The target is an RNA polymerase alpha subunit C-terminal domain-containing protein from Macrococcus.

Target sequence, possibly a single domain: MKLEHVSNTLLKQVNKMELPKISKPALRALGSINVKTLEDVTKYSEAELLALHGFGPKAIRILKEVMEEQGLKFKEE

Starting antibody Fv, numbered sequentially along each chain: VH: QVQLQQPGAELVKPGASVKLSCKASGYTFTSKRIHWVKQRPGHGLEWIGEISIDTGTPNYNEKIQKKATLTADKSSSTAFMQLSSLTSEDSAVYYCARIEYYTGDSVWGAGTTVTVSS VL: DILLTQSPAILSVSPGERVSFSCRASQSIDKELHWYQQRTNGSPRLLIKYATESVSGIPSRFSGSGSGTDFTLSINSVESEDIANYYCQQLDSFPLTFGSGTKLEIK

Every structure, gain, loss and neutral effect described here is computed rather than measured.

What happens with E to T at light-chain position 32, where the glutamate lies against target K58 and forms a salt bridge with R61?

The variant ranks far worse, and no reliable complex emerges. Threonine is short and neutral, so the likely cost is the lost charge pairing with this basic patch.

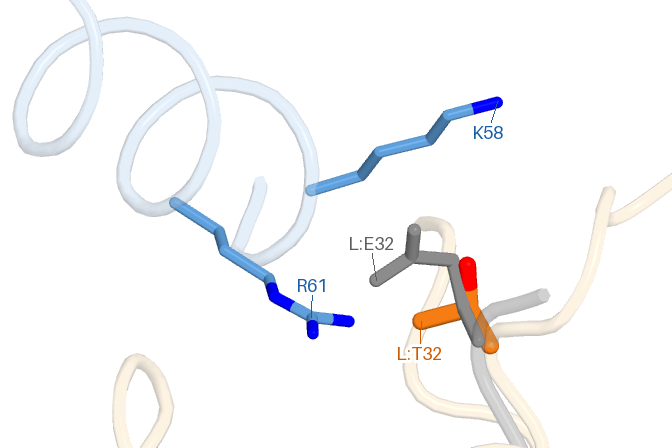
Light-chain E to T at position 32 is shown by target K58 and R61, with the old side chain gray, the new orange and the target blue. Only one of the repeated predictions is pictured each time, with dashes for its possible hydrogen bonds; the description keeps to bonds found in a majority of the models.

How about T to N at heavy-chain position 55, which touches target E77, plus S to L at light-chain position 93, which grazes target P57?

The modelled interaction gets weaker. The asparagine hydrogen-bonds to E77, while the leucine only skims the target. Light-chain D92 loses its salt bridge to target K58, and light-chain E32 its packing against target R61, which may outweigh the new bond.

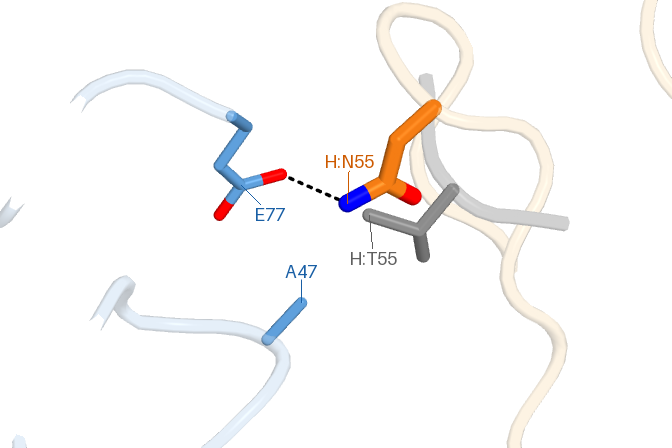
Heavy-chain T to N at position 55 appears with target A47 and E77.

Heavy-chain S52 brushes target A47 and E77. What does S to I at position 52 do?

It is predicted to diminish binding sharply. Isoleucine settles against A47, but heavy-chain R33 and Y101 lose their packing with target L50, and heavy-chain Y102 its hydrogen bond to target E68. Despite some new contacts elsewhere, the bulk seems to disturb the fit.

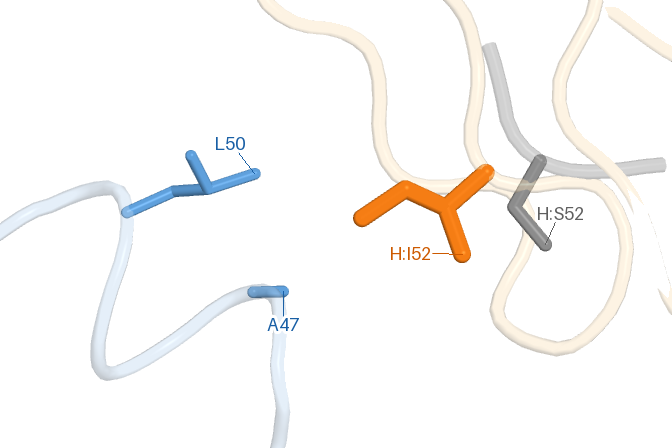
Heavy-chain S to I at position 52 appears with target A47 and L50, the old binder overlaid on the new pose.

And D to E at heavy-chain position 54, an acid close to the equally negative target E77?

This ranks about the same and is not kept. Glutamate rests against E77 but retains the like charge, and heavy-chain Y102 loses its hydrogen bond to target E68, so gain and loss may cancel.

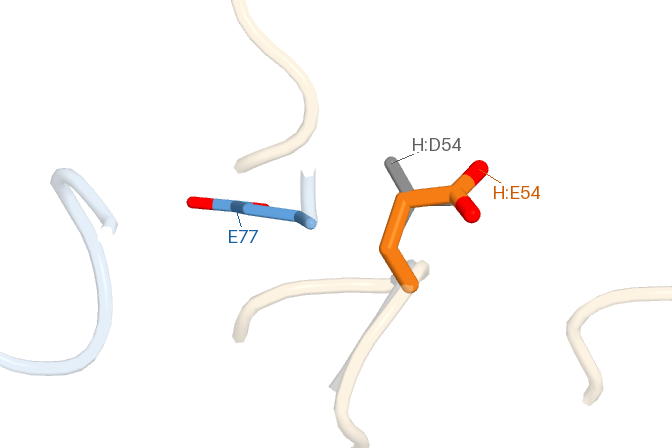
Heavy-chain D to E at position 54 is drawn beside target E77.

Heavy-chain Y101 covers target L50, P57 and I60, while light-chain Y50 meets target R61. What follows from Y to R at position 101 and Y to V at position 50?

The pair is predicted to be very harmful, leaving no dependable pose. A charge on a hydrophobic patch and a lost ring beside R61 are both plausible causes.

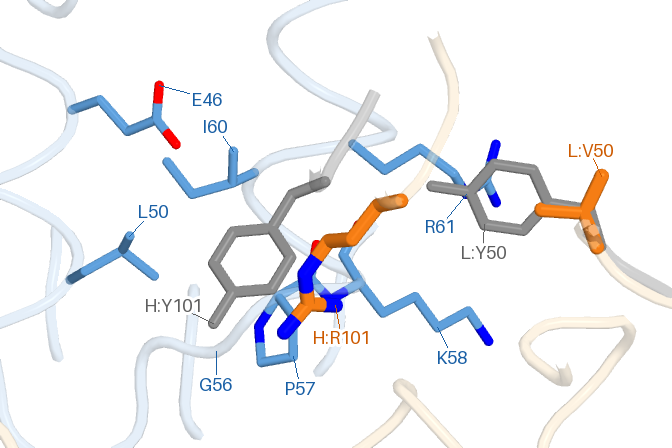
Heavy-chain Y to R at position 101 and light-chain Y to V at position 50 are overlaid on the earlier pose, near target L50, P57, I60 and R61.

What about two light-chain changes, E to D at position 32, the salt-bridge partner of target R61, and D to T at position 92, which holds target K58 by a salt bridge and a backbone hydrogen bond?

Together they rank far worse, with no trustworthy placement. One acid is shortened and another removed opposite basic residues, and this variant alone cannot separate their effects.

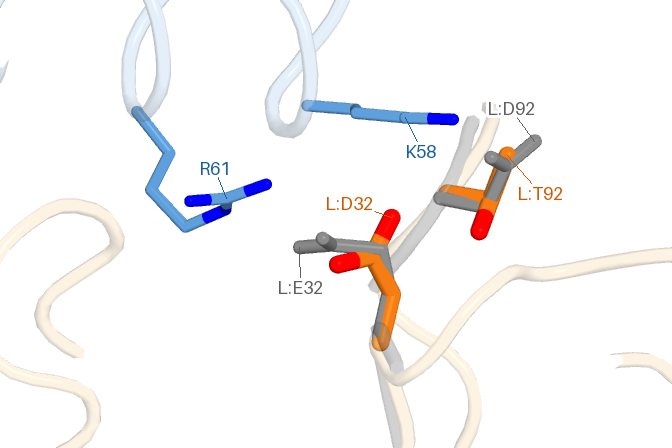
Light-chain E to D at position 32 and D to T at position 92 are overlaid on the earlier pose, near target K58 and R61.

Heavy-chain Y102 lies along target K64, E65 and E68, hydrogen-bonding to the last. How does Y to I at position 102 fare?

The modelled interaction gets much weaker, and the pose is uncertain. Isoleucine lacks the broad ring and hydroxyl that probably suit this charged helix surface.

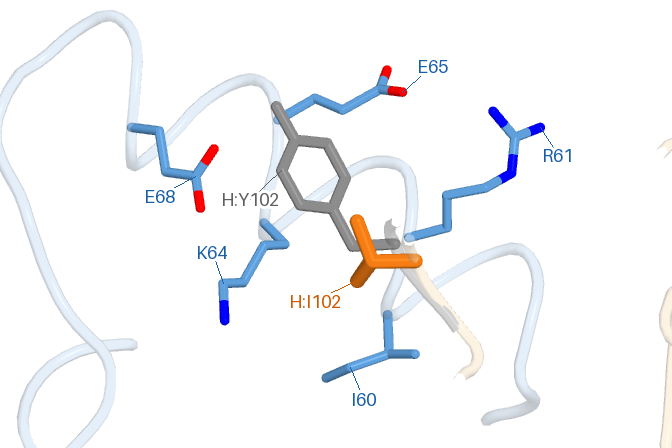
Heavy-chain Y to I at position 102 appears with target K64, E65 and E68.

Suppose that same tyrosine goes from Y to D at heavy-chain position 102, with E to Y at light-chain position 32, the partner of target R61?

Predicted binding is greatly diminished, and no clear arrangement emerges. Aspartate may repel target E65 and E68, while the new tyrosine cannot form a salt bridge.

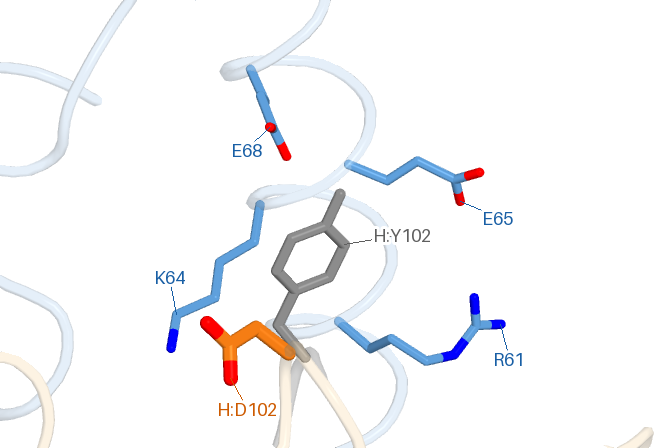
Heavy-chain Y to D at position 102 is overlaid on the earlier pose, near target R61, K64, E65 and E68.

Light-chain L91 grazes target P57 and K58, and light-chain F94 rests on target L50, G56 and P57. What comes of L to M at position 91 with F to L at position 94?

The variant ranks worse. The antibody sits differently, with both new residues meeting target R61, methionine through a backbone hydrogen bond. Losing the ring on the hydrophobic patch may permit the shift.

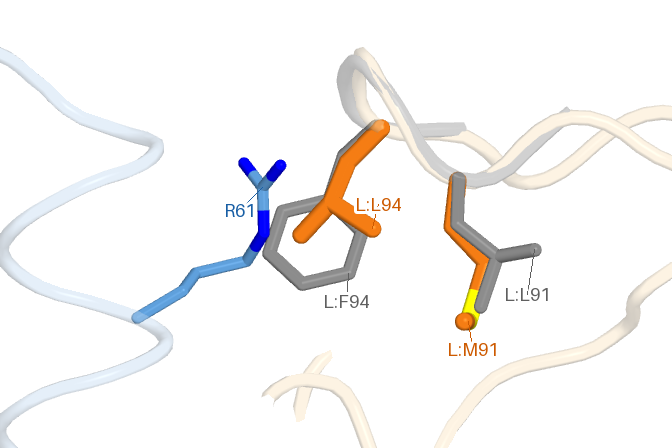
Light-chain L to M at position 91 and F to L at position 94 appear with target R61, the old binder overlaid on the new pose.

What does E to D at light-chain position 32, facing target K58 and R61, do alone?

It is predicted to boost binding, giving the new best design so far. Aspartate keeps both contacts and the salt bridge, while target R61 gains a bridge to light-chain D30 and packing with light-chain K31. The shorter acid may let the loop approach more closely. This also implicates the loss of light-chain D92 in the earlier pairing.

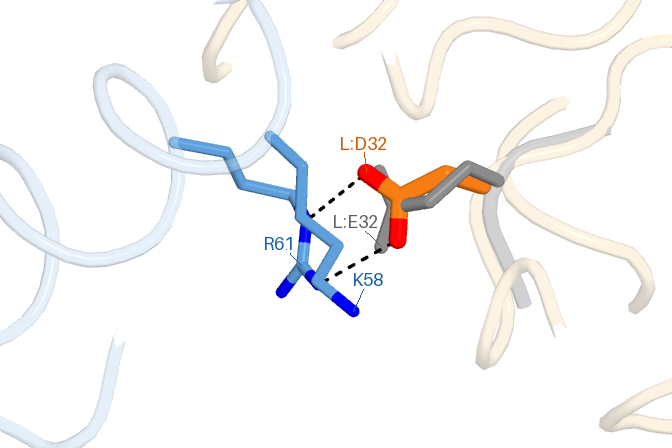
Light-chain E to D at position 32 is drawn beside target K58 and R61.

Building on that design, what about D to K at heavy-chain position 54, against target E77, and D to E at light-chain position 30, which touches target K58 and bridges to R61?

The combination is predicted to be harmful. Lysine scarcely reaches E77 despite its opposite charge, while glutamate forms salt bridges with both K58 and R61. These contacts do not readily explain the decline.

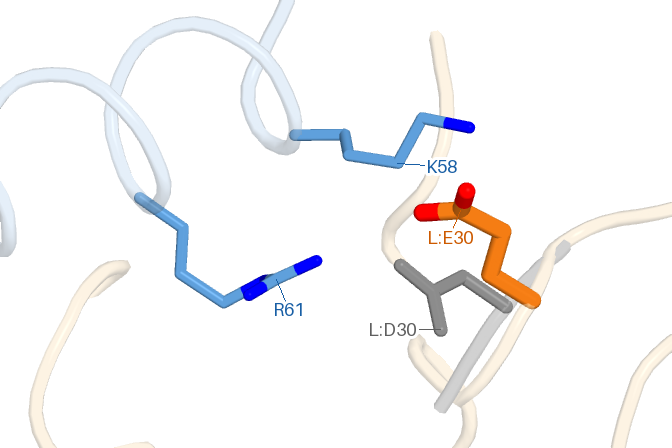
Light-chain D to E at position 30 appears with target K58 and R61.

How does Y to M at heavy-chain position 101, over target L50, P57 and I60, turn out?

It ranks far worse and cannot be placed reliably. Methionine is hydrophobic too, which suggests that this patch favors the ring's size and shape.

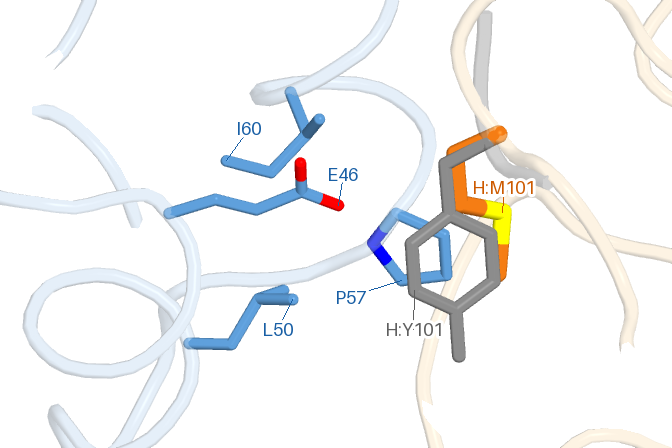
Heavy-chain Y to M at position 101 is overlaid on the earlier pose, near target E46, L50, P57 and I60.

What if D to E at heavy-chain position 54, beside target E77, accompanies S to G at light-chain position 93, at the edge of target P57?

The modelled interaction becomes far weaker, with no convincing pose. The heavy-chain change appears harmless in the starting design, so suspicion falls on glycine, which could loosen its loop.

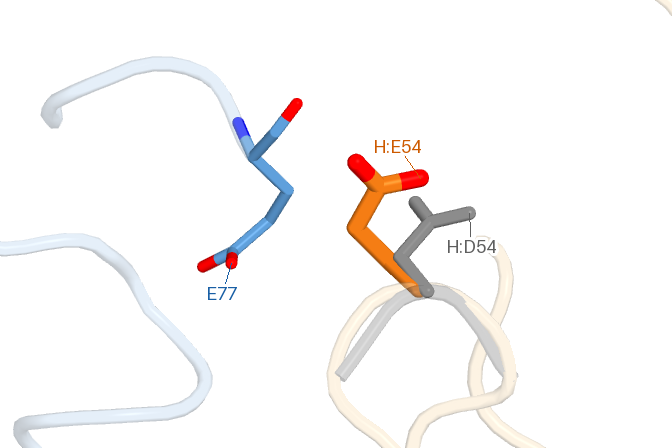
Heavy-chain D to E at position 54 is overlaid on the earlier pose, near target E77.

And D to E at light-chain position 30 by itself, where aspartate touches target K58 and pairs with R61?

This is predicted to be very harmful, and the complex is poorly defined. Both variants with glutamate here lose ground, suggesting that length matters, though why this one fares worse than the paired version is unclear.

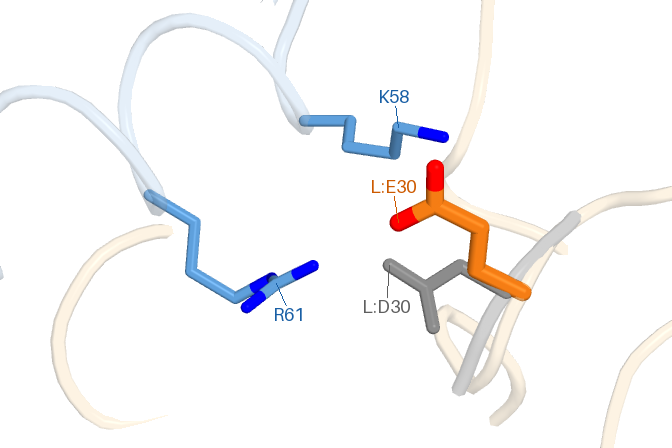
Light-chain D to E at position 30 is overlaid on the earlier pose, near target K58 and R61.

Light-chain D32 forms a salt bridge with target R61, and light-chain Y50 leans on that same arginine. What of D to L at position 32 with Y to R at position 50?

The variant ranks far worse and yields no credible pose. Removing an acid while adding a positive charge probably makes a poor match for the basic patch.

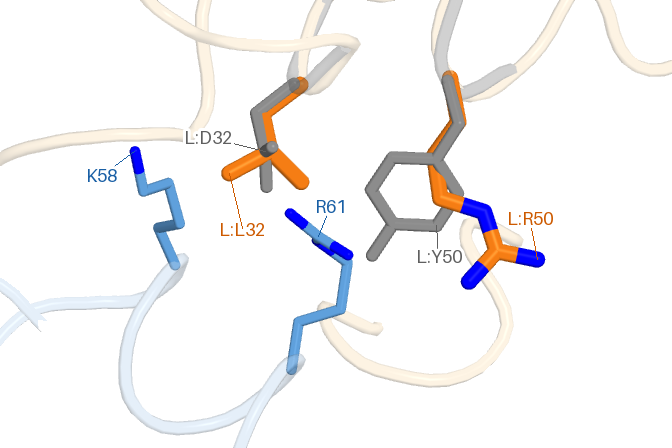
Light-chain D to L at position 32 and Y to R at position 50 are overlaid on the earlier pose, near target K58 and R61.

Light-chain K31 lies against the like-charged target R61, and light-chain F94 against target L50, G56 and P57. How do K to Q at position 31 and F to L at position 94 fare?

They are predicted to diminish binding greatly. The pose changes, glutamine makes no consistent contact, and leucine moves to R61. Both variants carrying this leucine shift, hinting that phenylalanine anchors the orientation.

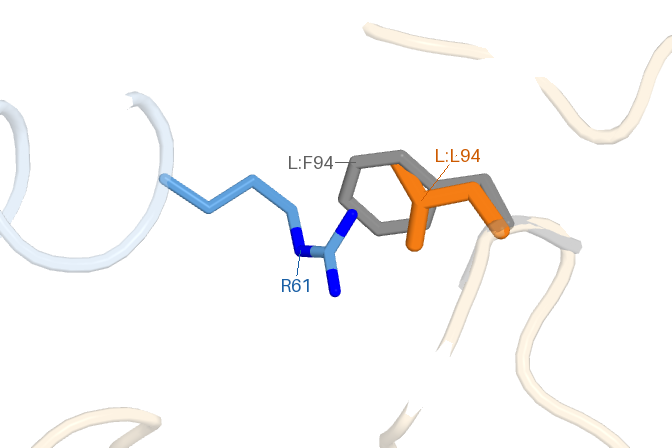
Light-chain F to L at position 94 appears with target R61, the old binder overlaid on the new pose.

What about the heavy-chain changes S to M at position 31 and N to S at position 59, where the old residues only brush target E46 and L50, respectively?

The result ranks far worse, with its placement in doubt. Such faint contacts do not explain so large a drop.

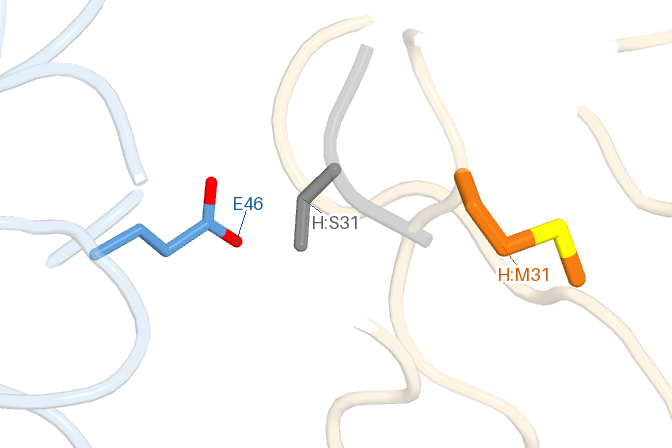
Heavy-chain S to M at position 31 is overlaid on the earlier pose, near target E46.

What about the heavy-chain changes D to N at position 54, against target E77, and T to I at position 57, which grazes target A51?

The modelled interaction gets stronger, and both are kept. Asparagine holds the E77 contact without a like charge, while isoleucine nestles against target A47 and E48. Reduced repulsion, added packing or both could be responsible.

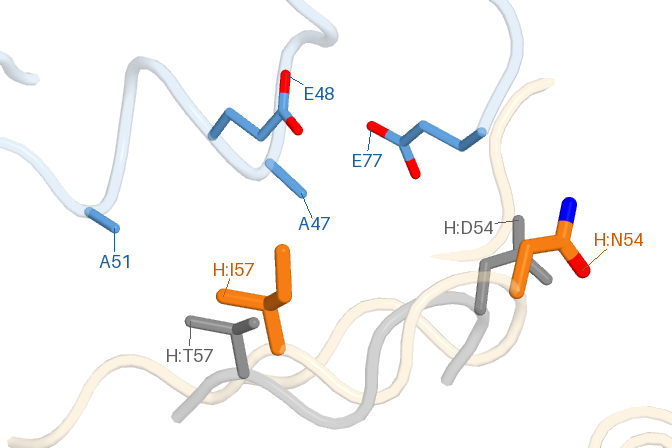
Heavy-chain D to N at position 54 and T to I at position 57 appear with target A47, E48, A51 and E77.

The best design overall combines light-chain E to D at position 32 with heavy-chain D to N at position 54 and T to I at position 57. It ranks far better than the start, with a confidently predicted interface.

Final sequence: VH: QVQLQQPGAELVKPGASVKLSCKASGYTFTSKRIHWVKQRPGHGLEWIGEISINTGIPNYNEKIQKKATLTADKSSSTAFMQLSSLTSEDSAVYYCARIEYYTGDSVWGAGTTVTVSS VL: DILLTQSPAILSVSPGERVSFSCRASQSIDKDLHWYQQRTNGSPRLLIKYATESVSGIPSRFSGSGSGTDFTLSINSVESEDIANYYCQQLDSFPLTFGSGTKLEIK

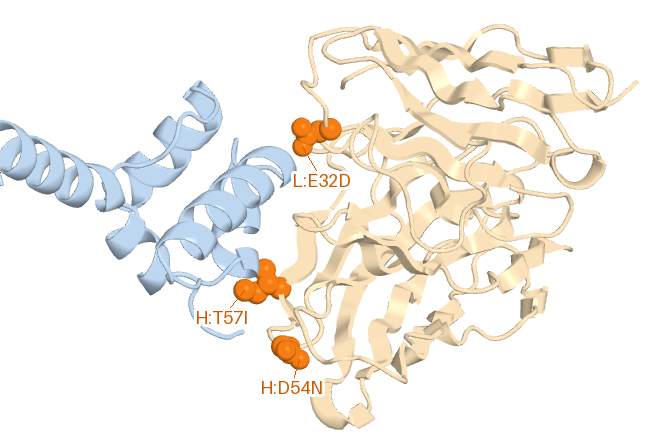
The final complex shows the target in pale blue, the binder in pale orange and the changed side chains as orange spheres.

What, then, does this target want from a binder?

The predictions favor short acids at light-chain positions 30, 32 and 92, facing target K58 and R61. They favor aromatic rings at heavy-chain position 101 and light-chain position 94, over the hydrophobic patch around target L50 and P57, and tyrosine at heavy-chain position 102, along target K64, E65 and E68. Near target E77, A47 and E48, they prefer a neutral amide at heavy-chain position 54 together with a branched hydrophobic residue at heavy-chain position 57.

They disfavor removing or lengthening those light-chain acids, trading the rings for nonaromatic side chains, and adding bulk at heavy-chain position 52. Even residues that hardly reach the target deserve caution, since changing them often accompanies a predicted loss.